Researcher: The target is the uncharacterized protein YhcO from Escherichia coli O157:H7.

Target sequence: MNIYTFDFDEIESQEDFYRDFSQTFGLAKDKVRDLDSLWDVLMNDVLPLPLEIEFVHLGEKTRRRFGALILLFDEAEEELEGHLRFNVRH

Starting nanobody: QVQLVESGGGMVQPGGSLRLSCAASGFTFKYLPMSWVRRAPGKGPEWVSDIRARSGRTWYADSVKGRFTISRDNAKNTLYLQMNSLKPEDTALYYCARRSFSADDAGWHWGQGTQVTVSS

Backbone model:
């Protein structure tokens, strides 16, 4: 299972995350542009499941700013029954 | 423009059956988990059933297990609730609901509902 790490010392906005996510998985520009399109990509078999997504350097202020994104990945892990794993590390 | 339009409600005697439909548009239906929620007169919303988008795995409230079946037809963008062995306590306004992840819409989106009335 490959682990894909996103560093929130480097990611300052959801747009930064969408860009980094797209580059990581070789997705076309604008395929991931908001939470709804991110959800679609997680669900539509374009990603190499099984895999793990890891967020690192998430301080308390950053966790609040990215709360919807964190929730989305928590729910995607549940929907995909563990074929997507999601971990948050300090 | 997300739209959810429920239909198939009506009046039925106890022990009867109804099949509810929910026509979905304005989003990619096949990727979203969907739910049925009901609201009985004078009560708040009560969760009825869930269906996952990919696996098709289903869950039911204890009060409806064995009597109701949730299903979906992704080619038709339609969610269904087959309701069998209906009881007076199933009388409610039934809504289909979808998850929302938008920052402006953190919660559930649901339609206007379809009325189910079970009485002699």

Modeller: All structures and binding outcomes here are computed, not measured.

Researcher: With each chain numbered sequentially, the first variant makes L32Y in the binder's CDR1 and A106V in CDR3. The start has no reliable pose to show old contacts. Does the pair improve complementarity with the target?

Modeller: Yes, predicted binding improves greatly. Binder Tyr32 packs against target Trp39 and hydrogen-bonds to Asp40, while binder Val106 meets target Ala68 and Leu71. Both plausibly help cover nonpolar helix surface, though their shares cannot be separated. This becomes the template, the best design so far, on which variants are built.

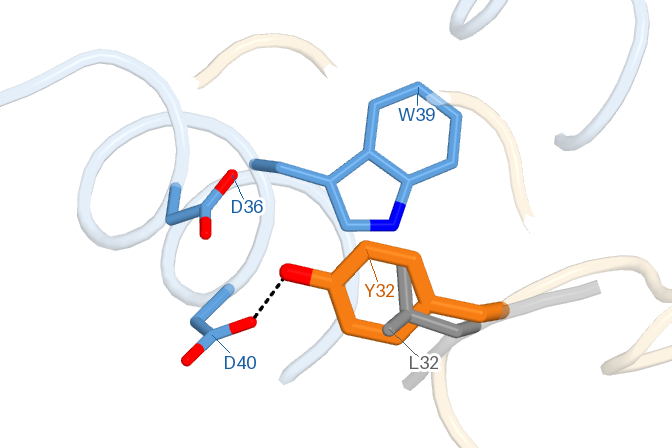
L32Y beside target Asp36, Trp39 and Asp40, with the old side chain gray, the new one orange and target residues blue. Dashes in these pictures mark polar contacts in a single prediction; the text counts only contacts that most of the models share.

Researcher: Next come S55K in CDR2 and F101M in CDR3. Ser55 grazes target Glu81, while Phe101 contacts target Leu35, Trp39, Leu71, Leu72 and Glu75. Is this variant a poorer binder than the template?

Modeller: Yes, it is predicted to be far poorer, and no reliable pose emerges. Losing the ring from that largely hydrophobic patch is a likely cause, although S55K may contribute.

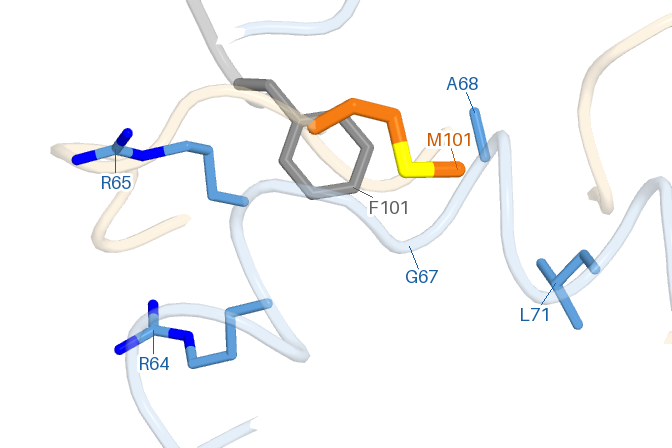
F101M, with the old binder laid onto the new pose, near target Arg64, Arg65, Ala68 and Leu71.

Researcher: Arg99 in CDR3 forms a salt bridge with target Glu75. What verdict would you give R99L?

Modeller: Unfavourable; predicted binding goes down. The pose changes, and Leu99 only brushes target Leu71. The salt bridge may help orient this particular template, which stays in place.

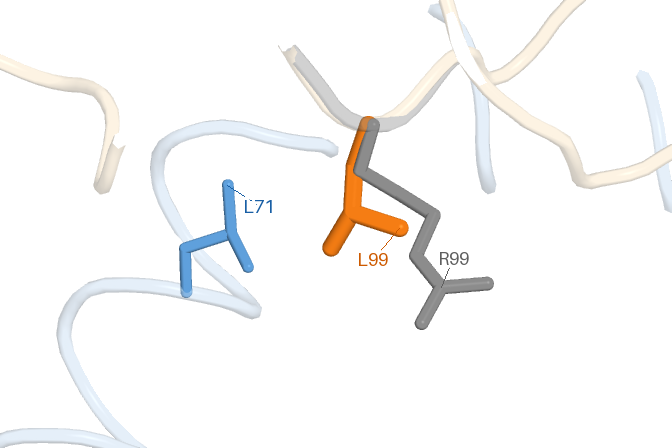
R99L near target Leu71, with the old binder laid onto the new pose.

Researcher: Binder Tyr32 contacts target Trp39 and Asp40. Arg54 in CDR2 pairs with target Asp45, lies against Leu80 and makes a backbone hydrogen bond to Glu79. Do Y32F and R54K improve the fit?

Modeller: No, modelled binding worsens. Phe32 keeps target Trp39 but lacks the hydroxyl for bonding to Asp40. Lys54 keeps the polar contacts but leaves target Leu80, and binder Pro33 leaves target Trp39. Any of these losses could matter.

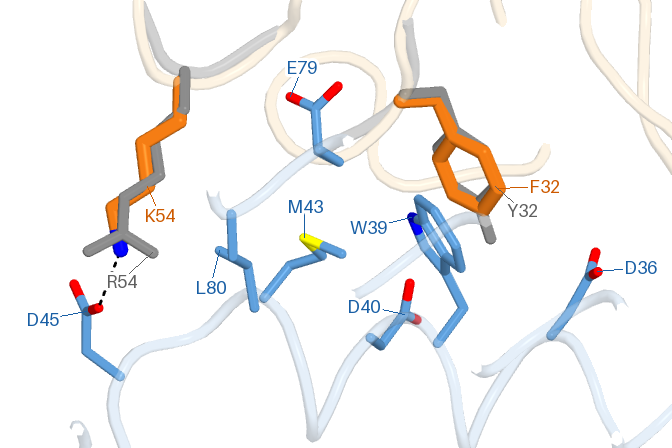
Y32F and R54K with target Trp39, Asp40, Asp45, Glu79 and Leu80.

Researcher: Y32W and F101I replace the binder's tyrosine at target Trp39 and Asp40 and its phenylalanine on the hydrophobic patch. Is this a poorer binder?

Modeller: Yes, far poorer by prediction. Trp32 touches target Trp39 without bonding to Asp40, and Ile101 reaches only target Leu72. A shorter, branched side chain probably cannot span the patch as the ring does.

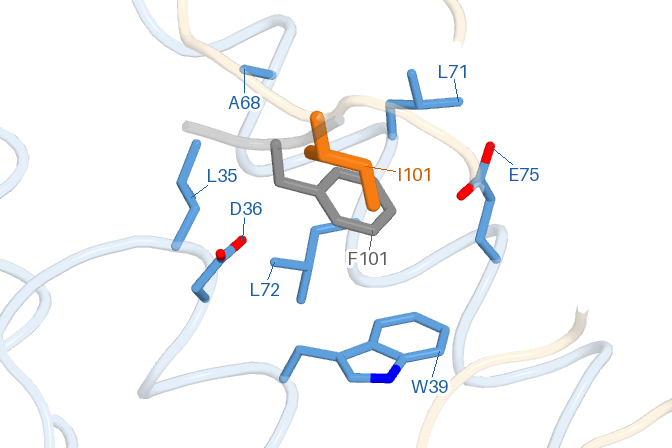
F101I among target Leu35, Trp39, Leu71, Leu72 and Glu75.

Researcher: Tyr31 in CDR1 bonds through its backbone to target Trp39 and rests on Asp40, Met43 and Asn44. Binder Arg99 pairs with target Glu75. What is your verdict on Y31N with R99K?

Modeller: Neutral; predicted binding is about flat, so the template stays. Asn31 hydrogen-bonds to target Asp40 and Asn44, and Lys99 preserves the salt bridge. The gains may be offset by losses, including binder Tyr32's bond to target Asp40.

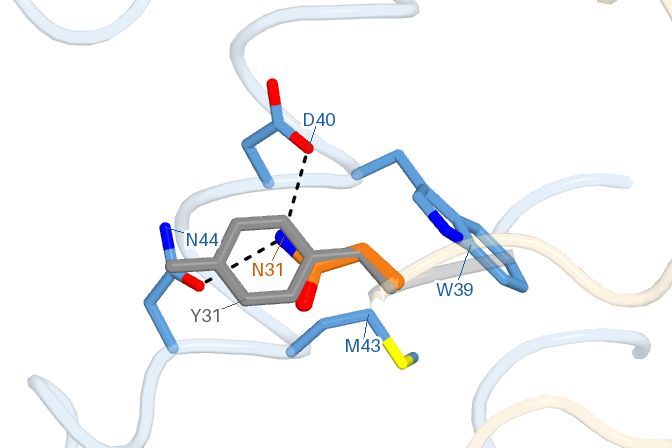
Y31N beside target Trp39, Asp40, Met43 and Asn44.

Researcher: Binder Arg54 contacts target Asp45, Glu79 and Leu80, while Asp105 in CDR3 has no lasting contact. Do R54K and D105G improve complementarity?

Modeller: Yes, predicted binding improves, and both enter the template. Lys54 retains those contacts and adds a hydrogen bond to target Met43's backbone; Gly105 skims target Ala68. Removing a negative charge near an acidic target may help. Since R54K also appears in a poorer variant, it cannot take the credit alone.

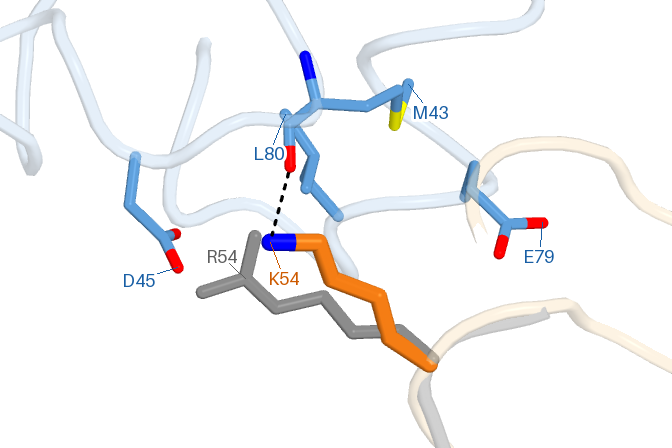
R54K with target Met43, Asp45, Glu79 and Leu80.

Researcher: Arg52 in CDR2 bonds to target Glu78's backbone, touches Glu79 and forms a salt bridge with Glu81. Binder Gly105 hardly reaches target Ala68. Is a variant with R52Y and G105W poorer than the template?

Modeller: Yes, it is expected to bind less well. Tyr52 lies against target Glu78 and Glu79, Trp105 finds no stable partner, and binder Lys54 loses its salt bridge. Weaker charge pairing is a plausible reason.

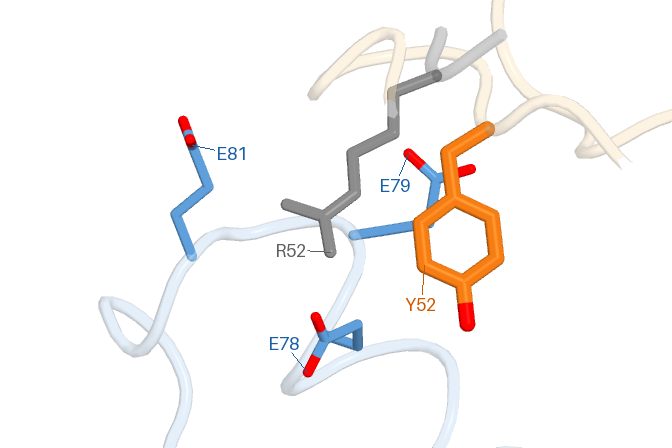
R52Y beside target Glu78, Glu79 and Glu81.

Researcher: In the current template, Arg99 both packs against target Glu75 and pairs with its charge. How would you judge R99L here?

Modeller: Neutral; computed binding is roughly level, and the template keeps arginine. Leu99 still packs against target Glu75, which may compensate. The same substitution hurts the earlier template, so its cost appears to depend on the surrounding sequence.

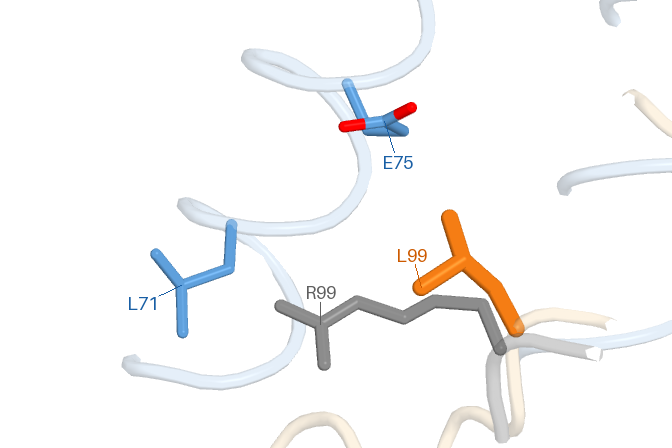
R99L with target Leu71 and Glu75.

Researcher: Binder Tyr31 covers target Asp40, Met43 and Asn44, and binder Lys54 contacts target Met43, Asp45, Glu79 and Leu80. Do Y31K and K54L improve the interface?

Modeller: No, predicted binding worsens sharply. Lys31 keeps the same neighbours, but Leu54 cannot form the salt bridge to target Asp45, and binder Tyr32 shifts its hydrogen bonding from target Asp40 to Asp36. Leucine may suit these acidic loops badly, though either substitution could be responsible.

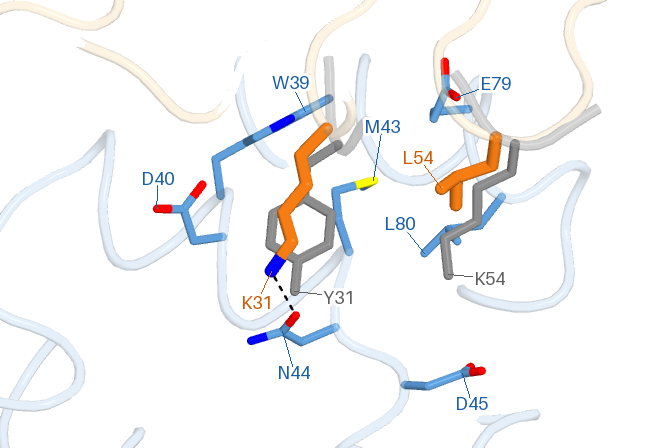
Y31K and K54L with target Asp40, Met43, Asn44, Asp45 and Glu79.

Researcher: Y31L replaces that same tyrosine, and R52Y replaces the arginine at target Glu78, Glu79 and Glu81. Is this variant a poorer binder?

Modeller: Yes, poorer in the predictions. Leu31 preserves the tyrosine's contacts, while Tyr52 hydrogen-bonds to target Glu78 but gives up Glu81. Both variants containing R52Y fall behind, suggesting that this acidic stretch prefers arginine, though neither isolates it.

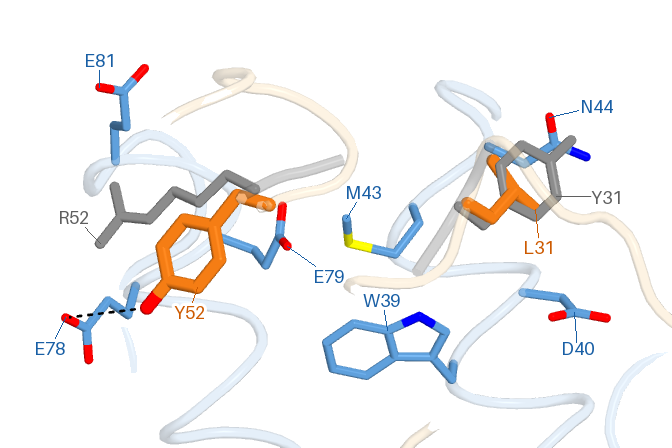
Y31L and R52Y with target Asp40, Met43, Asn44, Glu78, Glu79 and Glu81.

Researcher: Binder Tyr32 engages target Trp39 and Asp40, and binder Arg99 engages target Glu75. What verdict would you give Y32G with R99V?

Modeller: Strongly unfavourable; predicted binding drops a long way. Neither new residue holds a contact. Because this template tolerates leucine at 99, losing the ring at 32 seems the likelier cause, although valine may also be too short.

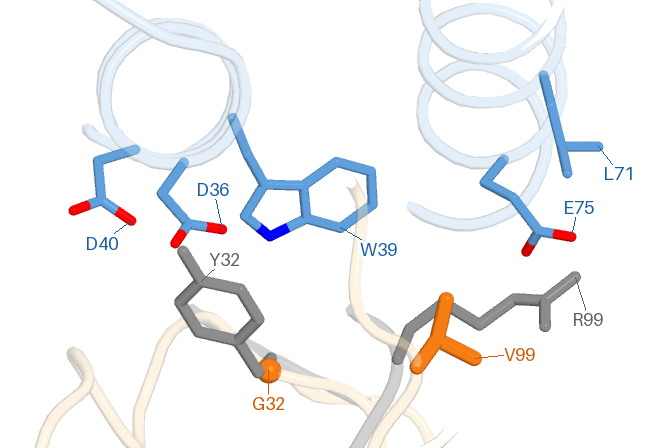
Y32G and R99V with target Trp39, Asp40, Leu71 and Glu75.

Researcher: Binder Arg99 sits at target Glu75, while Gly107 in CDR3 has no regular partner. Do R99L and G107Y improve complementarity?

Modeller: No, modelled binding worsens slightly. Leu99 stays against target Glu75, and Tyr107 gains no lasting contact. The contact losses resemble those of R99L alone, so they do not clearly explain the small decline.

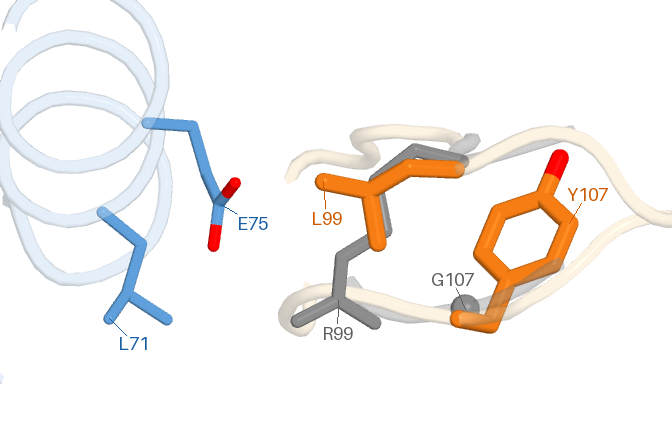
R99L and G107Y with target Leu71 and Glu75.

Researcher: Y31M and Y32W replace both CDR1 tyrosines, which together touch target Trp39, Asp40, Met43 and Asn44. Is this variant poorer than the template?

Modeller: No, it is predicted to bind slightly better and becomes the template. Met31 stops packing against target Asp40, but Trp32 keeps target Trp39 and the Asp40 hydrogen bond while adding packing against Asp36. The indole plausibly offers more surface while still donating a hydrogen bond. This also points toward F101I as the trouble in the earlier Y32W variant.

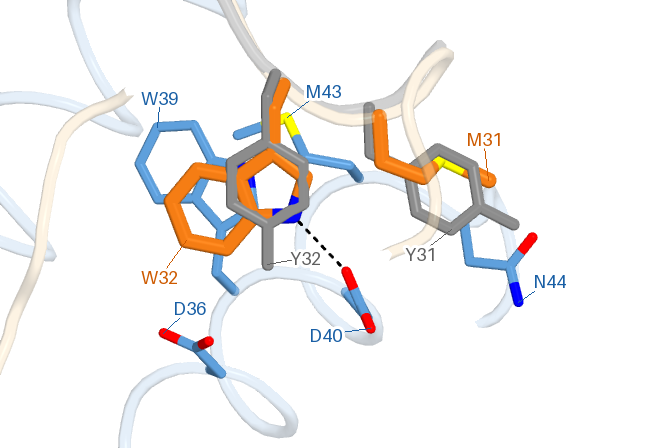
Y31M and Y32W with target Asp36, Trp39, Asp40, Met43 and Asn44.

Researcher: Binder Met31 touches target Met43 and Asn44, with a backbone bond to Trp39. What is your verdict on M31H?

Modeller: Favourable; predicted binding goes up, and His31 joins the template. It keeps those contacts and adds both packing and a hydrogen bond with target Asp40. A polar ring seems well suited to a surface that mixes methionine with polar side chains.

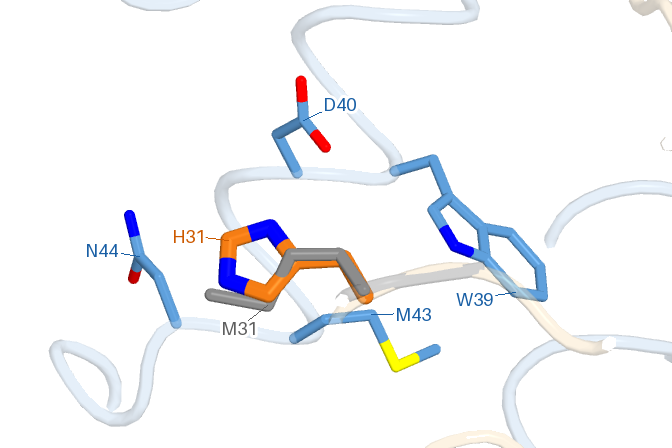
M31H beside target Trp39, Asp40, Met43 and Asn44.

Researcher: Binder Arg52 now rests on target Glu79, and Arg98 in CDR3 forms a salt bridge with target Asp36. Do R52K and R98M improve the fit?

Modeller: No, computed binding worsens. Lys52 gains a salt bridge to target Glu78, but Met98 has no steady partner, and binder Val106 leaves target Leu71. Losing the charge pair at target Asp36 may outweigh the gain.

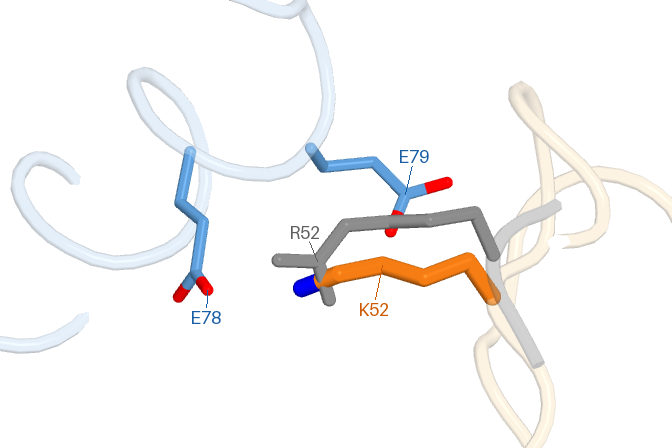
R52K beside target Glu78 and Glu79.

Researcher: Binder Val106 lies against target Ala68 and Leu71. Is the V106T variant a poorer binder?

Modeller: No, it is predicted to be about equivalent, and valine stays. The more polar Thr106 holds neither contact, and binder Lys54 loses its salt bridge. These contacts may be dispensable, or a new backbone bond from binder Phe101 to target Asp36 may compensate.

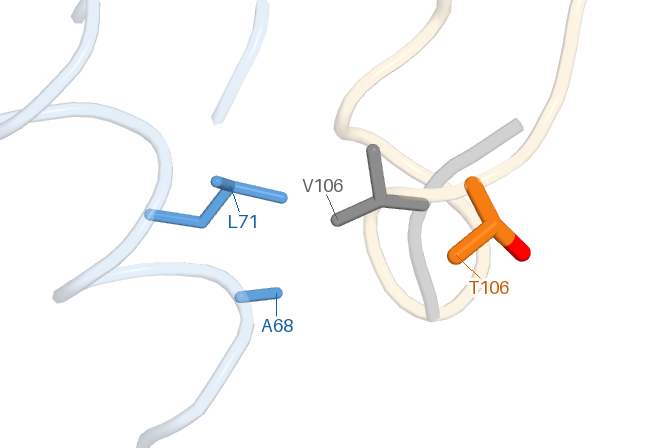
V106T near target Ala68 and Leu71.

Researcher: Pro33 in CDR1 touches target Trp39 and Glu79, and binder Phe101 touches target Leu35, Trp39, Leu72 and Glu75. How would you judge P33I with F101H?

Modeller: Very unfavourable; predicted binding falls steeply. Ile33 keeps only target Trp39. His101 hydrogen-bonds to target Glu75 but loses Leu35, and the binder's CDR1 loses contacts with target Asp40. Histidine is probably too polar for the patch, and removing proline may also reshape CDR1.

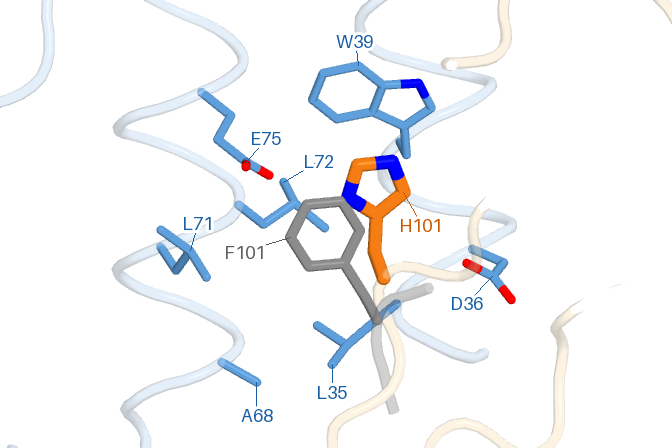
F101H among target Leu35, Asp36, Trp39, Leu72 and Glu75.

Researcher: Binder Lys54 bonds to target Met43's backbone and pairs with Asp45. Does K54N improve complementarity?

Modeller: No, predicted binding is essentially unchanged, so lysine stays. Asn54 only grazes target Met43, Glu79 and Leu80. The salt bridge therefore seems optional here, and its loss alone may not explain the earlier variant containing K54L.

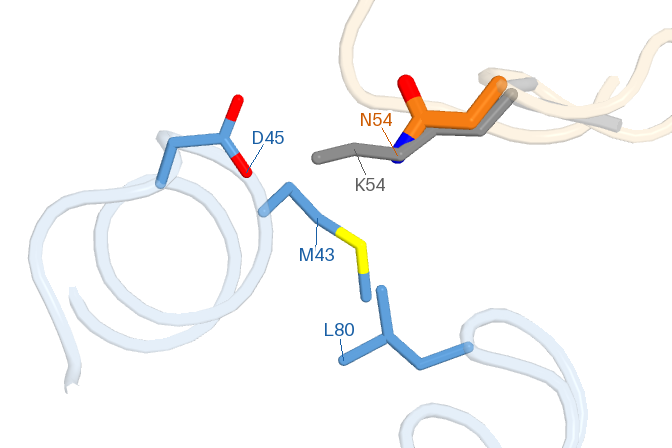
K54N near target Met43, Asp45 and Leu80.

Researcher: Which design is best overall?

Modeller: The template carrying Y31H, L32W, R54K, D105G and A106V relative to the start. It has a confidently modelled interface and is predicted to bind far better than the starting nanobody.

Its sequence: QVQLVESGGGMVQPGGSLRLSCAASGFTFKHWPMSWVRRAPGKGPEWVSDIRAKSGRTWYADSVKGRFTISRDNAKNTLYLQMNSLKPEDTALYYCARRSFSADGVGWHWGQGTQVTVSS

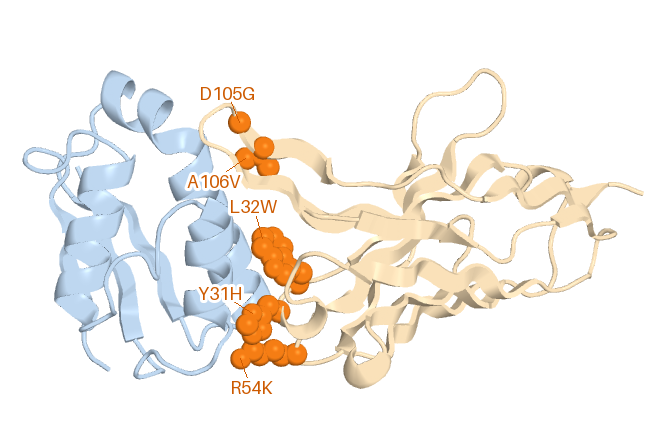
The final complex, with the target pale blue, the binder pale orange and side chains that differ from the start as orange spheres.

Researcher: What does this target want from a binder?

Modeller: The predictions favour aromatic packing around target Trp39, bordered by partners for acidic residues. In the binder, that means Phe101 across the hydrophobic helix surface, Pro33 nearby, a hydrogen-bonding aromatic such as tryptophan or tyrosine at 32, and histidine at 31 to engage target Asp40. The gain from His31 is isolated, whereas the evidence for 32, 33 and 101 comes from paired substitutions.

Around that core, the favoured binder places Arg52, Arg57, Arg98 and Arg99 against target Glu79, Glu81, Asp36 and Glu75, respectively. Some positions have latitude: depending on the template, predicted binding tolerates leucine at 99, asparagine at 54 or threonine at 106.

The predictions argue against replacing Phe101, removing the ring or hydrogen-bond donor at 32, or giving up the arginines at 52 and 98. Bulky aromatics at 105 and 107 find no lasting contact and show no predicted benefit.